# Design review: a nanobody against a Bacillota GntR-family regulator

The binder covers a mixed surface on its target, a GntR-family transcriptional regulator from Bacillota. One part is helical and presents basic side chains near nonpolar ones. The other consists of short strands joined by a glycine-containing turn.

Target sequence: MEILISYQSKDPIYIQIVSQIKKLVLDGKLKHGDSIPAMRSLAKDLNVSVITVQKAYEILRDEGFLNTVVGKGTFVEMPEMHDLKINQKANLITKIDETIKFAYINGFNSDEFLDLVNLQVKLFDDMRKEK

Starting nanobody sequence: QVQLVESGGGSVQAGGSLRLSCAASGYAISKLNIGWFRQAPGKEREGVAALNNEVGTTYYADSVKGRFTVSLDNAKNTVYLQMNSLKPEDTALYYCAAFSVESDKDVVGDDFDYWGQGTQVTVSA

Folding the sequences together gives this model.
């Protein structure tokens, strides 16, 4: 599991851990049911306190990305997609708006933009399925 | 080096309570992560509760949440499992287990270094 800590980021370290694990799960690089490292093991690998990792894991568990089974371990879980989509829809719309504005300012019309979007979605989906 | 001795088991009617003790010797209980496990006849051993002593967090199996509580007495070097609202399906041999808080092992896993001999809990209908 690859997590990169930046001490130059304005985000607290536990937020950086949360964000990167969420991305790995949502990108399919961590799959439902995968084991996650013990808190102390990850803390050693990242050279951070165990309390920092505990805080990150608690947030991930509360948000539905981790599940703990006493006597078995802690595992990756996929949160309910309906709730995730509702919370992120406004954010996604904003990013789409920014991209549309960039395309139109630079001389792409609607048909050209939509063709590029379709192509890039297909390429991205093919890349995710390959590994 | 580390020895764990469970006590407090016995027979009780459904709805009753028992408190199990796990006394440690050879090491300070405050420096051990603790797990409680149980095994009923013909079944696999299952995790019941865990205490991460490094960060002060407790975990419980879904089947015992709200009924069982882990507590610690550092002066007696002992960890307790308070079991309330007991059900016949809680009947099992109960074990405490431990490993050093400095170990990289998972507290909610099953890979513990030290194990007690177990204490029998029997819950009659």
């Amino acid at each position: 599991m690859e997590i990169l800590i930046s001490y130059q980021s304005k985000d607290p370290i536990y937020i950086q851990i949360v964000s990167q694990i969420k991305k790995l799960v949502l990108d399919g690089k961590l799959k439902h049911g995968d084991s996650i490292p013990a808190m102390r093991s990850l803390a050693k690998d990242l050279n951070v306190s165990v309390i920092t990792v505990q805080k990150a894991y608690e947030i991930l568990r509360d948000e539905g990305f981790l599940n703990t089974v006493v006597g078995k371990g802690t595992f990756v879980e996929m949160p309910e997609m309906h709730d995730l989509k509702i919370n992120q829809k406004a954010n996604l719309i904003t990013k789409i708006d920014e991209t549309i504005k960039f395309a139109y300012i630079n001389g792409f019309n609607s048909d050209e933009f939509l063709d590029l979007v379709n192509l890039q979605v297909k390429l991205f989906d093919d890349m995710r399925k390959e590994k | 080096q580390v020895q764990l001795v469970e006590s407090g088991g016995g027979s009780v009617q459904a709805g009753g309570s028992l408190r199990l003790s796990c006394a440690a010797s050879g090491y300070a209980i405050s420096k051990l992560n603790i797990g409680w496990f149980r095994q009923a006849p013909g079944k696999e051993r299952e995790g019941v509760a865990a205490l991460n002593n490094e960060v002060g967090t407790t975990y419980y199996a879904d089947s015992v949440k709200g009924r069982f509580t882990v507590s610690l007495d550092n002066a007696k070097n002992t960890v307790y499992l308070q079991m309330n609202s007991l059900k016949p399906e809680d009947t099992a041999l109960y074990y405490c287990a431990a490993f050093s808080v400095e170990s990289d092992k998972d507290v909610v896993g099953d890979d513990f270094d030290y194990w007690g001999q177990g204490t029998q809990v029997t819950v009659s209908a």

Numbering is sequential along each chain and follows no antibody scheme. Every structure and binding outcome here is a computational prediction, not a measurement.

In the starting binder's CDR2, E54 forms a salt bridge with target R40 and rests against target V50, while V55 meets target Q54. In CDR3, E102 makes a backbone hydrogen bond to target R40, D104 pairs with target R40 and K44, and D106 lies against target A38. Binder V108 contacts target T68 and G73, and its backbone hydrogen-bonds to that of target G71, K72 and G73.

Each candidate is made from, and compared with, the best design so far, called the reference. Initially this is the starting nanobody.

## 1. E102Q and D104Y

With E102Q and D104Y in CDR3, predicted affinity decreases sharply. Tyrosine cannot replace the aspartate's salt bridges to target R40 and K44, whereas glutamine could in principle keep the backbone hydrogen bond to R40. The candidate has no reliable bound pose, so lost charge pairing is only an inference, and the reference stays.

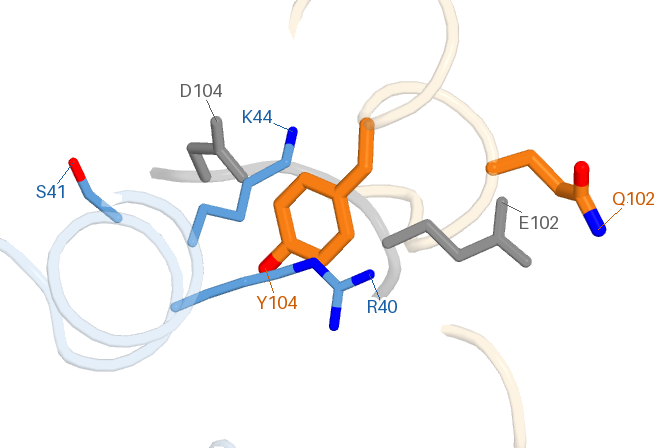
E102Q and D104Y overlaid on the reference pose, with old side chains gray, new ones orange, and target R40, S41 and K44 blue. Here and below, any dashes link polar atoms that lie close in one sampled model; only those that persist from model to model count as bonds in the text.

## 2. N52D and V101E

Combining N52D in CDR2 with V101E in CDR3 gives a much poorer predicted binder. The original residues only graze target M39 and R40, respectively, and the new ones cannot be placed with confidence. Extra negative charge is not automatically useful near an arginine, and a carboxylate beside methionine may be costly to strip of water.

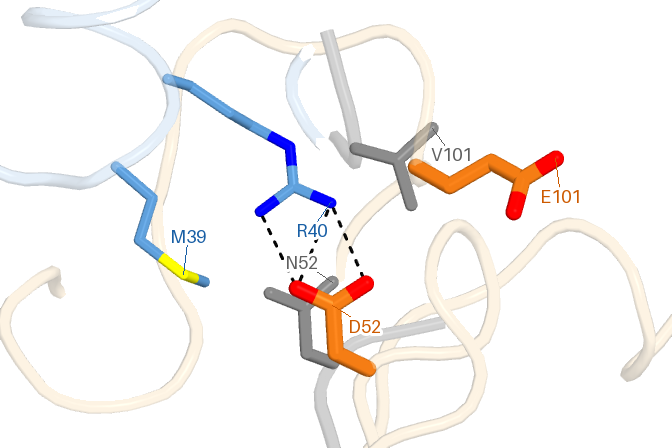
N52D and V101E beside target M39 and R40.

## 3. V101T and S103N

The CDR3 candidate V101T with S103N is expected to be a far weaker binder. Both positions have only marginal contact with target R40 in the reference, yet the candidate lacks a dependable pose. The contacts do not explain so large a loss.

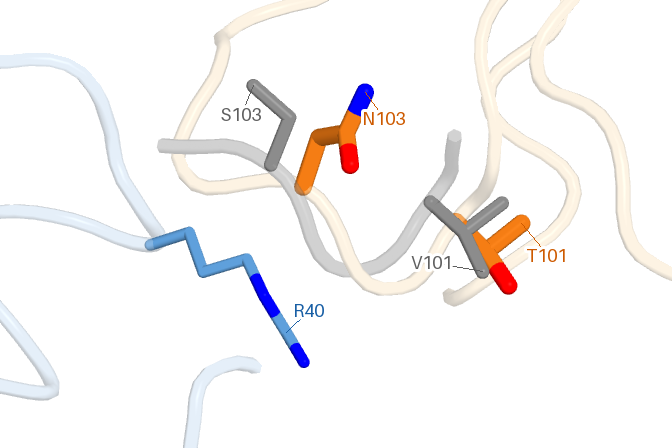
V101T and S103N near target R40.

## 4. Y59Q

Predicted affinity decreases greatly with Y59Q alone. This CDR2 tyrosine lightly brushes target M39, T68 and V70, and with glutamine the binding mode becomes uncertain. The ring may cover this largely nonpolar patch, or support its own loop, in a way that a flexible amide cannot.

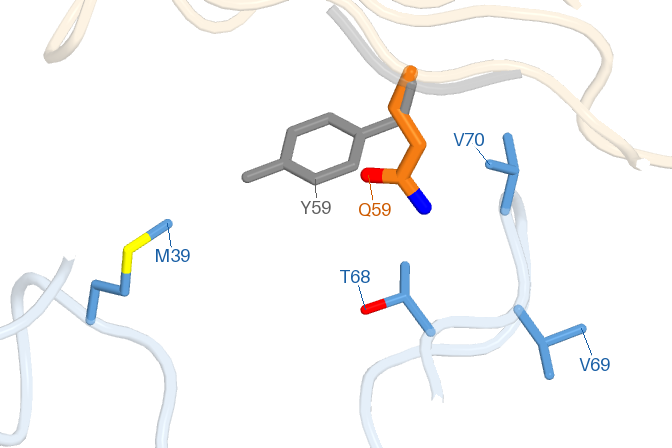
Y59Q superimposed on the reference pose, with target M39, T68, V69 and V70.

## 5. N33H and D106N

N33H in CDR1 and D106N in CDR3 together make a far poorer predicted binder. Binder N33 has no persistent target contact, while D106 sits against target A38. No convincing complex emerges. Either the larger histidine or the lost charge could disturb the loops, and the pair does not separate these possibilities.

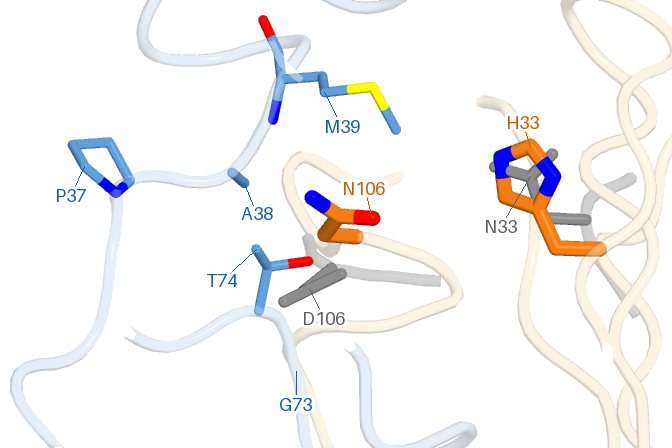
N33H and D106N, with target P37, A38, M39, G73 and T74.

## 6. D106L and G109A

When CDR3 carries D106L and G109A, predicted affinity decreases steeply. In the reference, D106 meets target A38 and G109 skims the target's G71–G73 turn, but the new contacts cannot be assigned. Leucine removes a charge and alanine restricts the backbone, so either might upset the loop's shape.

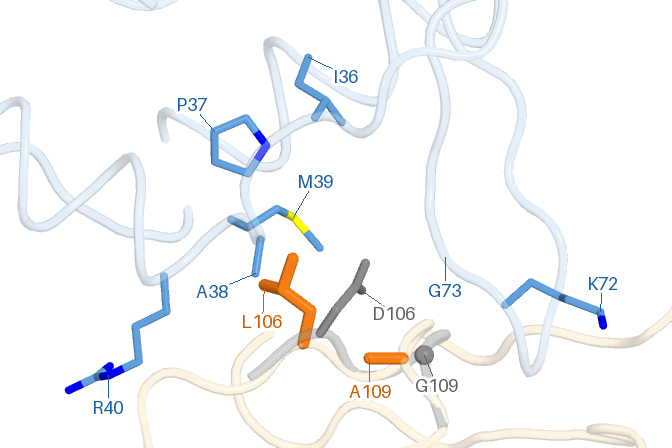
D106L and G109A laid onto the reference pose, near target I36–R40, K72 and G73.

## 7. Y59S

The Y59S candidate is expected to be a much weaker binder. Its pose is unresolved, but serine is probably too short to keep the tyrosine's light contacts with target M39, T68 and V70. A hydroxyl alone appears to be no substitute for the whole side chain.

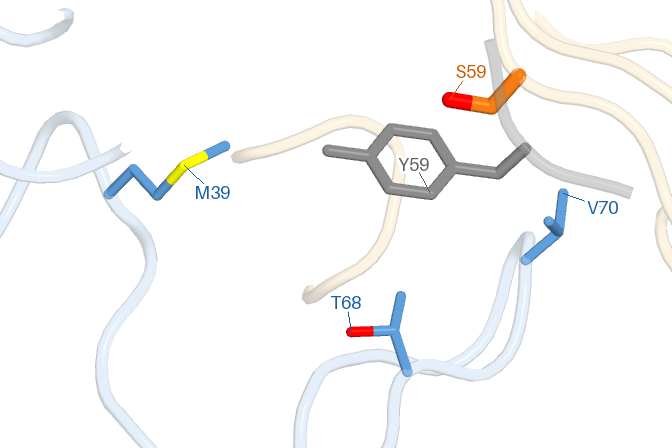
Y59S beside target M39, T68 and V70.

## 8. N52W and E54W

Placing N52W and E54W in CDR2 yields a much poorer predicted binder. E54W removes the acid that pairs with target R40 and leans on V50, while N52W adds a large ring where asparagine just reaches target M39. With no trustworthy pose, both crowding and the lost salt bridge remain plausible causes.

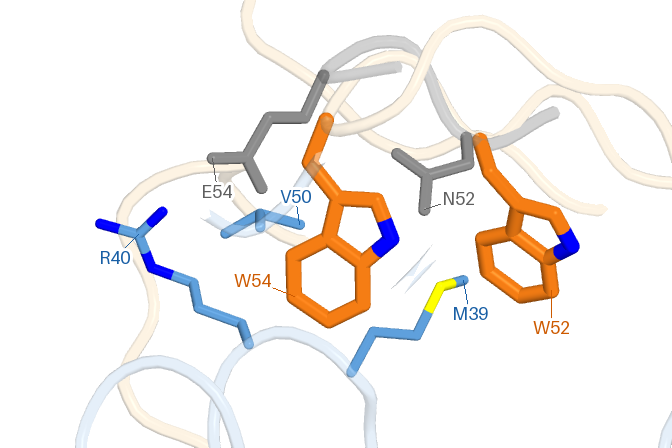
N52W and E54W overlaid on the reference pose, with target M39, R40 and V50.

## 9. Y59T

With Y59T, predicted affinity decreases by a wide margin. The faint contacts with target M39, T68 and V70 give way to an uncertain placement. Glutamine, serine and threonine are all smaller, polar and nonaromatic, which suggests that tyrosine's size or ring matters here.

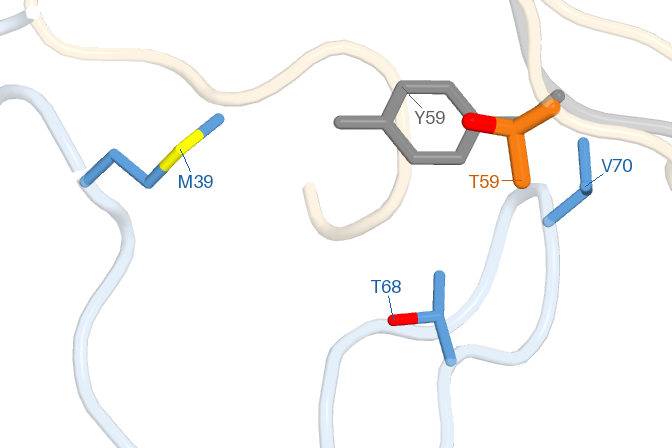
Y59T facing target M39, T68 and V70.

## 10. S103P and D110Q

The CDR3 edits S103P and D110Q are expected to produce a far weaker binder. The original residues lie at the fringe of target R40 and G71, respectively, and the candidate has no well-defined pose. Proline may distort the backbone between binder E102 and D104, although the charge lost through D110Q could also matter.

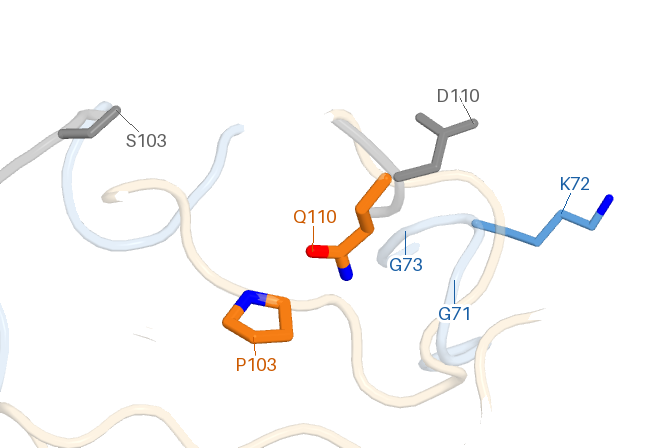
S103P and D110Q superimposed on the reference pose, with target G71, K72 and G73.

## 11. K105H and G109R

A much poorer predicted binder results from K105H with G109R. These CDR3 positions originally make glancing contact with target A38 and G71–G73, respectively, and their new placement is unreliable. Arginine may be too bulky beside the turn, but its effect cannot be separated from the histidine's.

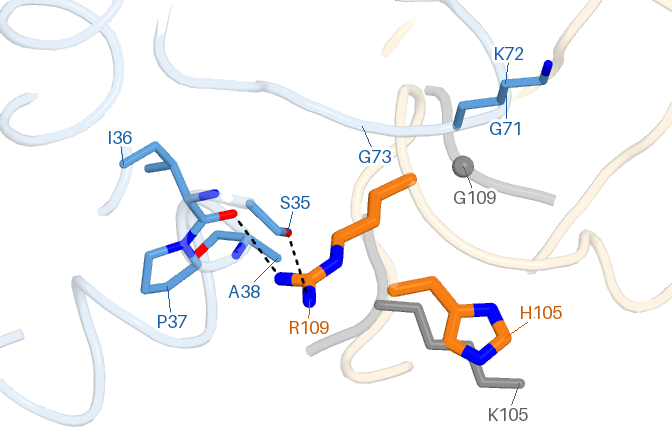
K105H and G109R near target S35–A38 and G71–G73.

## 12. E102V

E102V on its own decreases predicted affinity severely. The glutamate makes a backbone hydrogen bond to target R40, and the valine candidate has no credible pose. Side chains can matter even at a backbone contact: branched valine may reshape CDR3, or the acid may complement the basic surface nearby. The starting nanobody remains the reference.

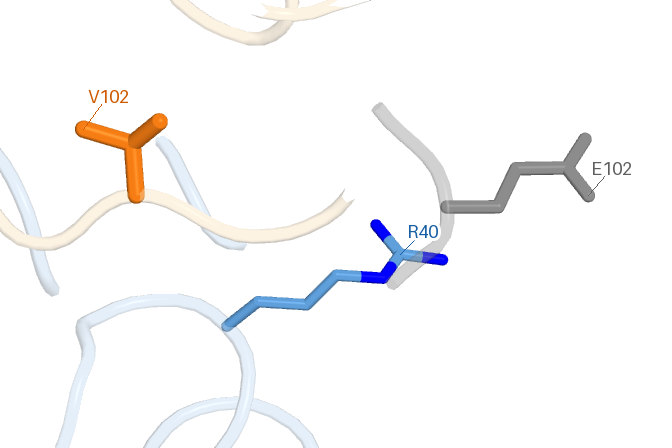
E102V laid onto the reference pose beside target R40.

## 13. V55I and T57A

With V55I and T57A in CDR2, predicted affinity increases. Isoleucine keeps the valine's contact with target Q54 and also reaches M39 and V50. Alanine gives up the threonine's faint contacts with target Q54 and E58. Fuller nonpolar packing is a likely explanation, though neither edit is isolated. Both enter the reference.

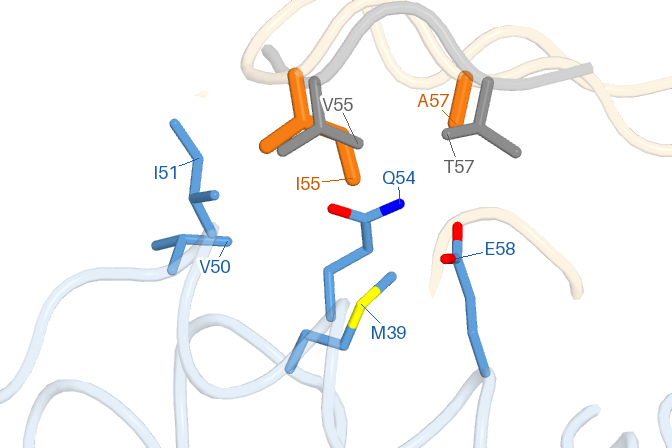
V55I and T57A with target M39, V50, I51, Q54 and E58.

## 14. Y59F and G109I

Adding Y59F and G109I gives a far poorer predicted binder, and neither is kept. Binder Y59 now grazes target M39, R61 and V70, while G109 still borders the target's turn. The candidate cannot be positioned reliably. Because phenylalanine retains the ring, bulk at binder position 109 is a reasonable suspect, but the missing hydroxyl cannot be excluded.

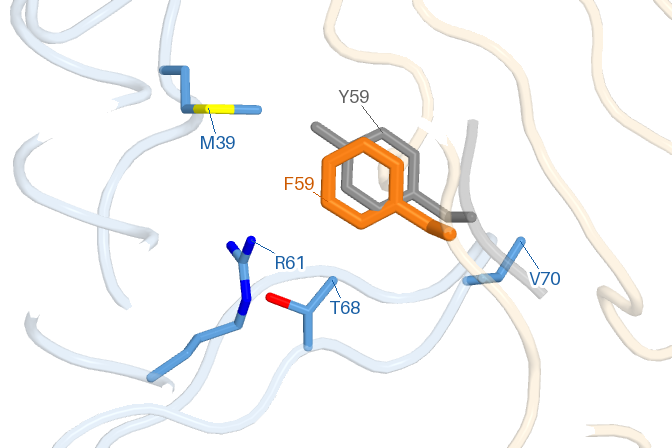
Y59F among target M39, R61, T68 and V70.

## 15. I55M

The I55M candidate is expected to be a much weaker binder, so isoleucine stays. Its packing against target M39, V50 and Q54 has no dependable counterpart with methionine. Valine and isoleucine both branch close to the backbone, suggesting that this site prefers a compact shape to a long, flexible one.

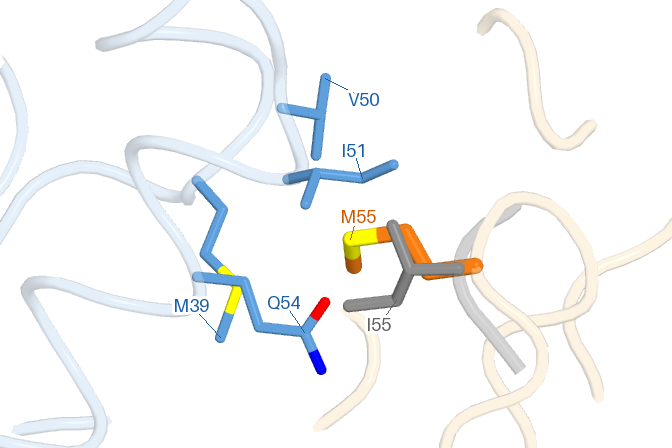
I55M beside target M39, V50, I51 and Q54.

## 16. V108L

V108L in CDR3 makes a better predicted binder and joins the reference. Leucine preserves the backbone hydrogen bonds to target G71, K72 and G73 and the contact with T68, but no longer packs against V70 or G73. Elsewhere, binder D106 regains contact with target A38, and binder D104 loses contact with target S41. The loop may settle more favorably, although the contacts alone do not explain the gain.

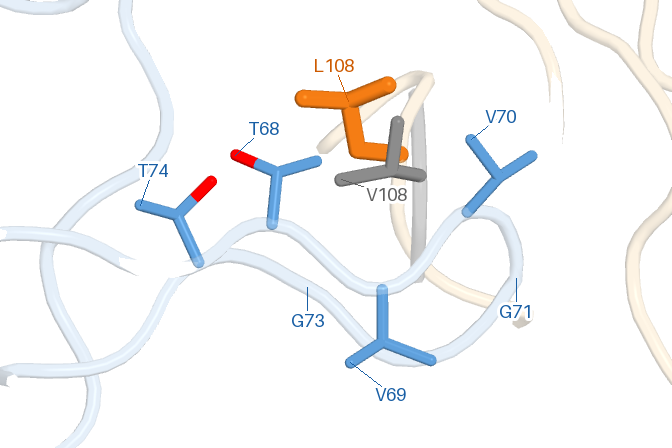
V108L with target T68–G71, G73 and T74.

## 17. N52L and A57I

Predicted affinity increases when CDR2 takes N52L and A57I, and both are carried forward. Leucine packs against target M39, which asparagine only brushes, while isoleucine remains as marginal to target Q54 as alanine. Binder E54 also gains packing with target V50, as does binder Y59 with target M39. A more complete nonpolar cluster around the methionine could explain the result, but the credit belongs to the pair.

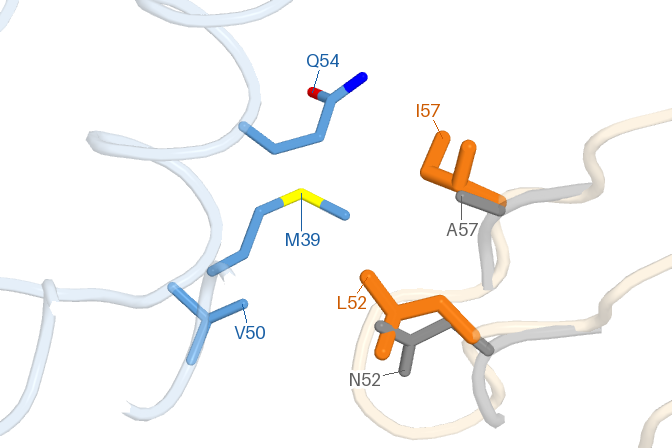
N52L and A57I near target M39, V50 and Q54.

## The final design and what the target wants

Candidate 17 is the best design overall. It carries N52L, V55I, T57I and V108L, has a confidently modelled interface, and is expected to be a far stronger binder than the starting nanobody.

Final sequence: QVQLVESGGGSVQAGGSLRLSCAASGYAISKLNIGWFRQAPGKEREGVAALLNEIGITYYADSVKGRFTVSLDNAKNTVYLQMNSLKPEDTALYYCAAFSVESDKDVLGDDFDYWGQGTQVTVSA

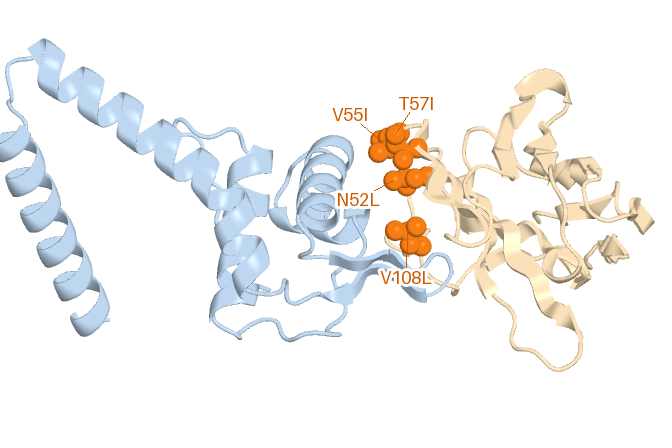
The whole final complex, with the target pale blue, the binder pale orange, and side chains that differ from the start as orange spheres.

On the helical surface, the predictions favor nonpolar packing beside charge pairing. Binder L52 and Y59 cover target M39, and a branched I55 fits against target V50, I51 and Q54. Binder position 57 accepts isoleucine but makes little contact. The binder's acids E54 and D104 pair with target R40, with D104 also reaching target K44. Binder E102 keeps its backbone bond to target R40, and binder D106 rests on target A38.

At the strands and turn, the predictions favor backbone pairing through binder position 108, with leucine preferred to valine beside target T68. The binder's framework residue F37 adds contact with target G71.

The clearest binder edits to avoid are smaller polar residues at 59, methionine at 55 and valine at 102. Replacing E54, D104, D106 or G109 is also disfavored, though that evidence comes only from paired edits. Overall, the predictions favor keeping the binder's interface acids and CDR3 glycine while fitting branched aliphatic side chains to the surface it already covers.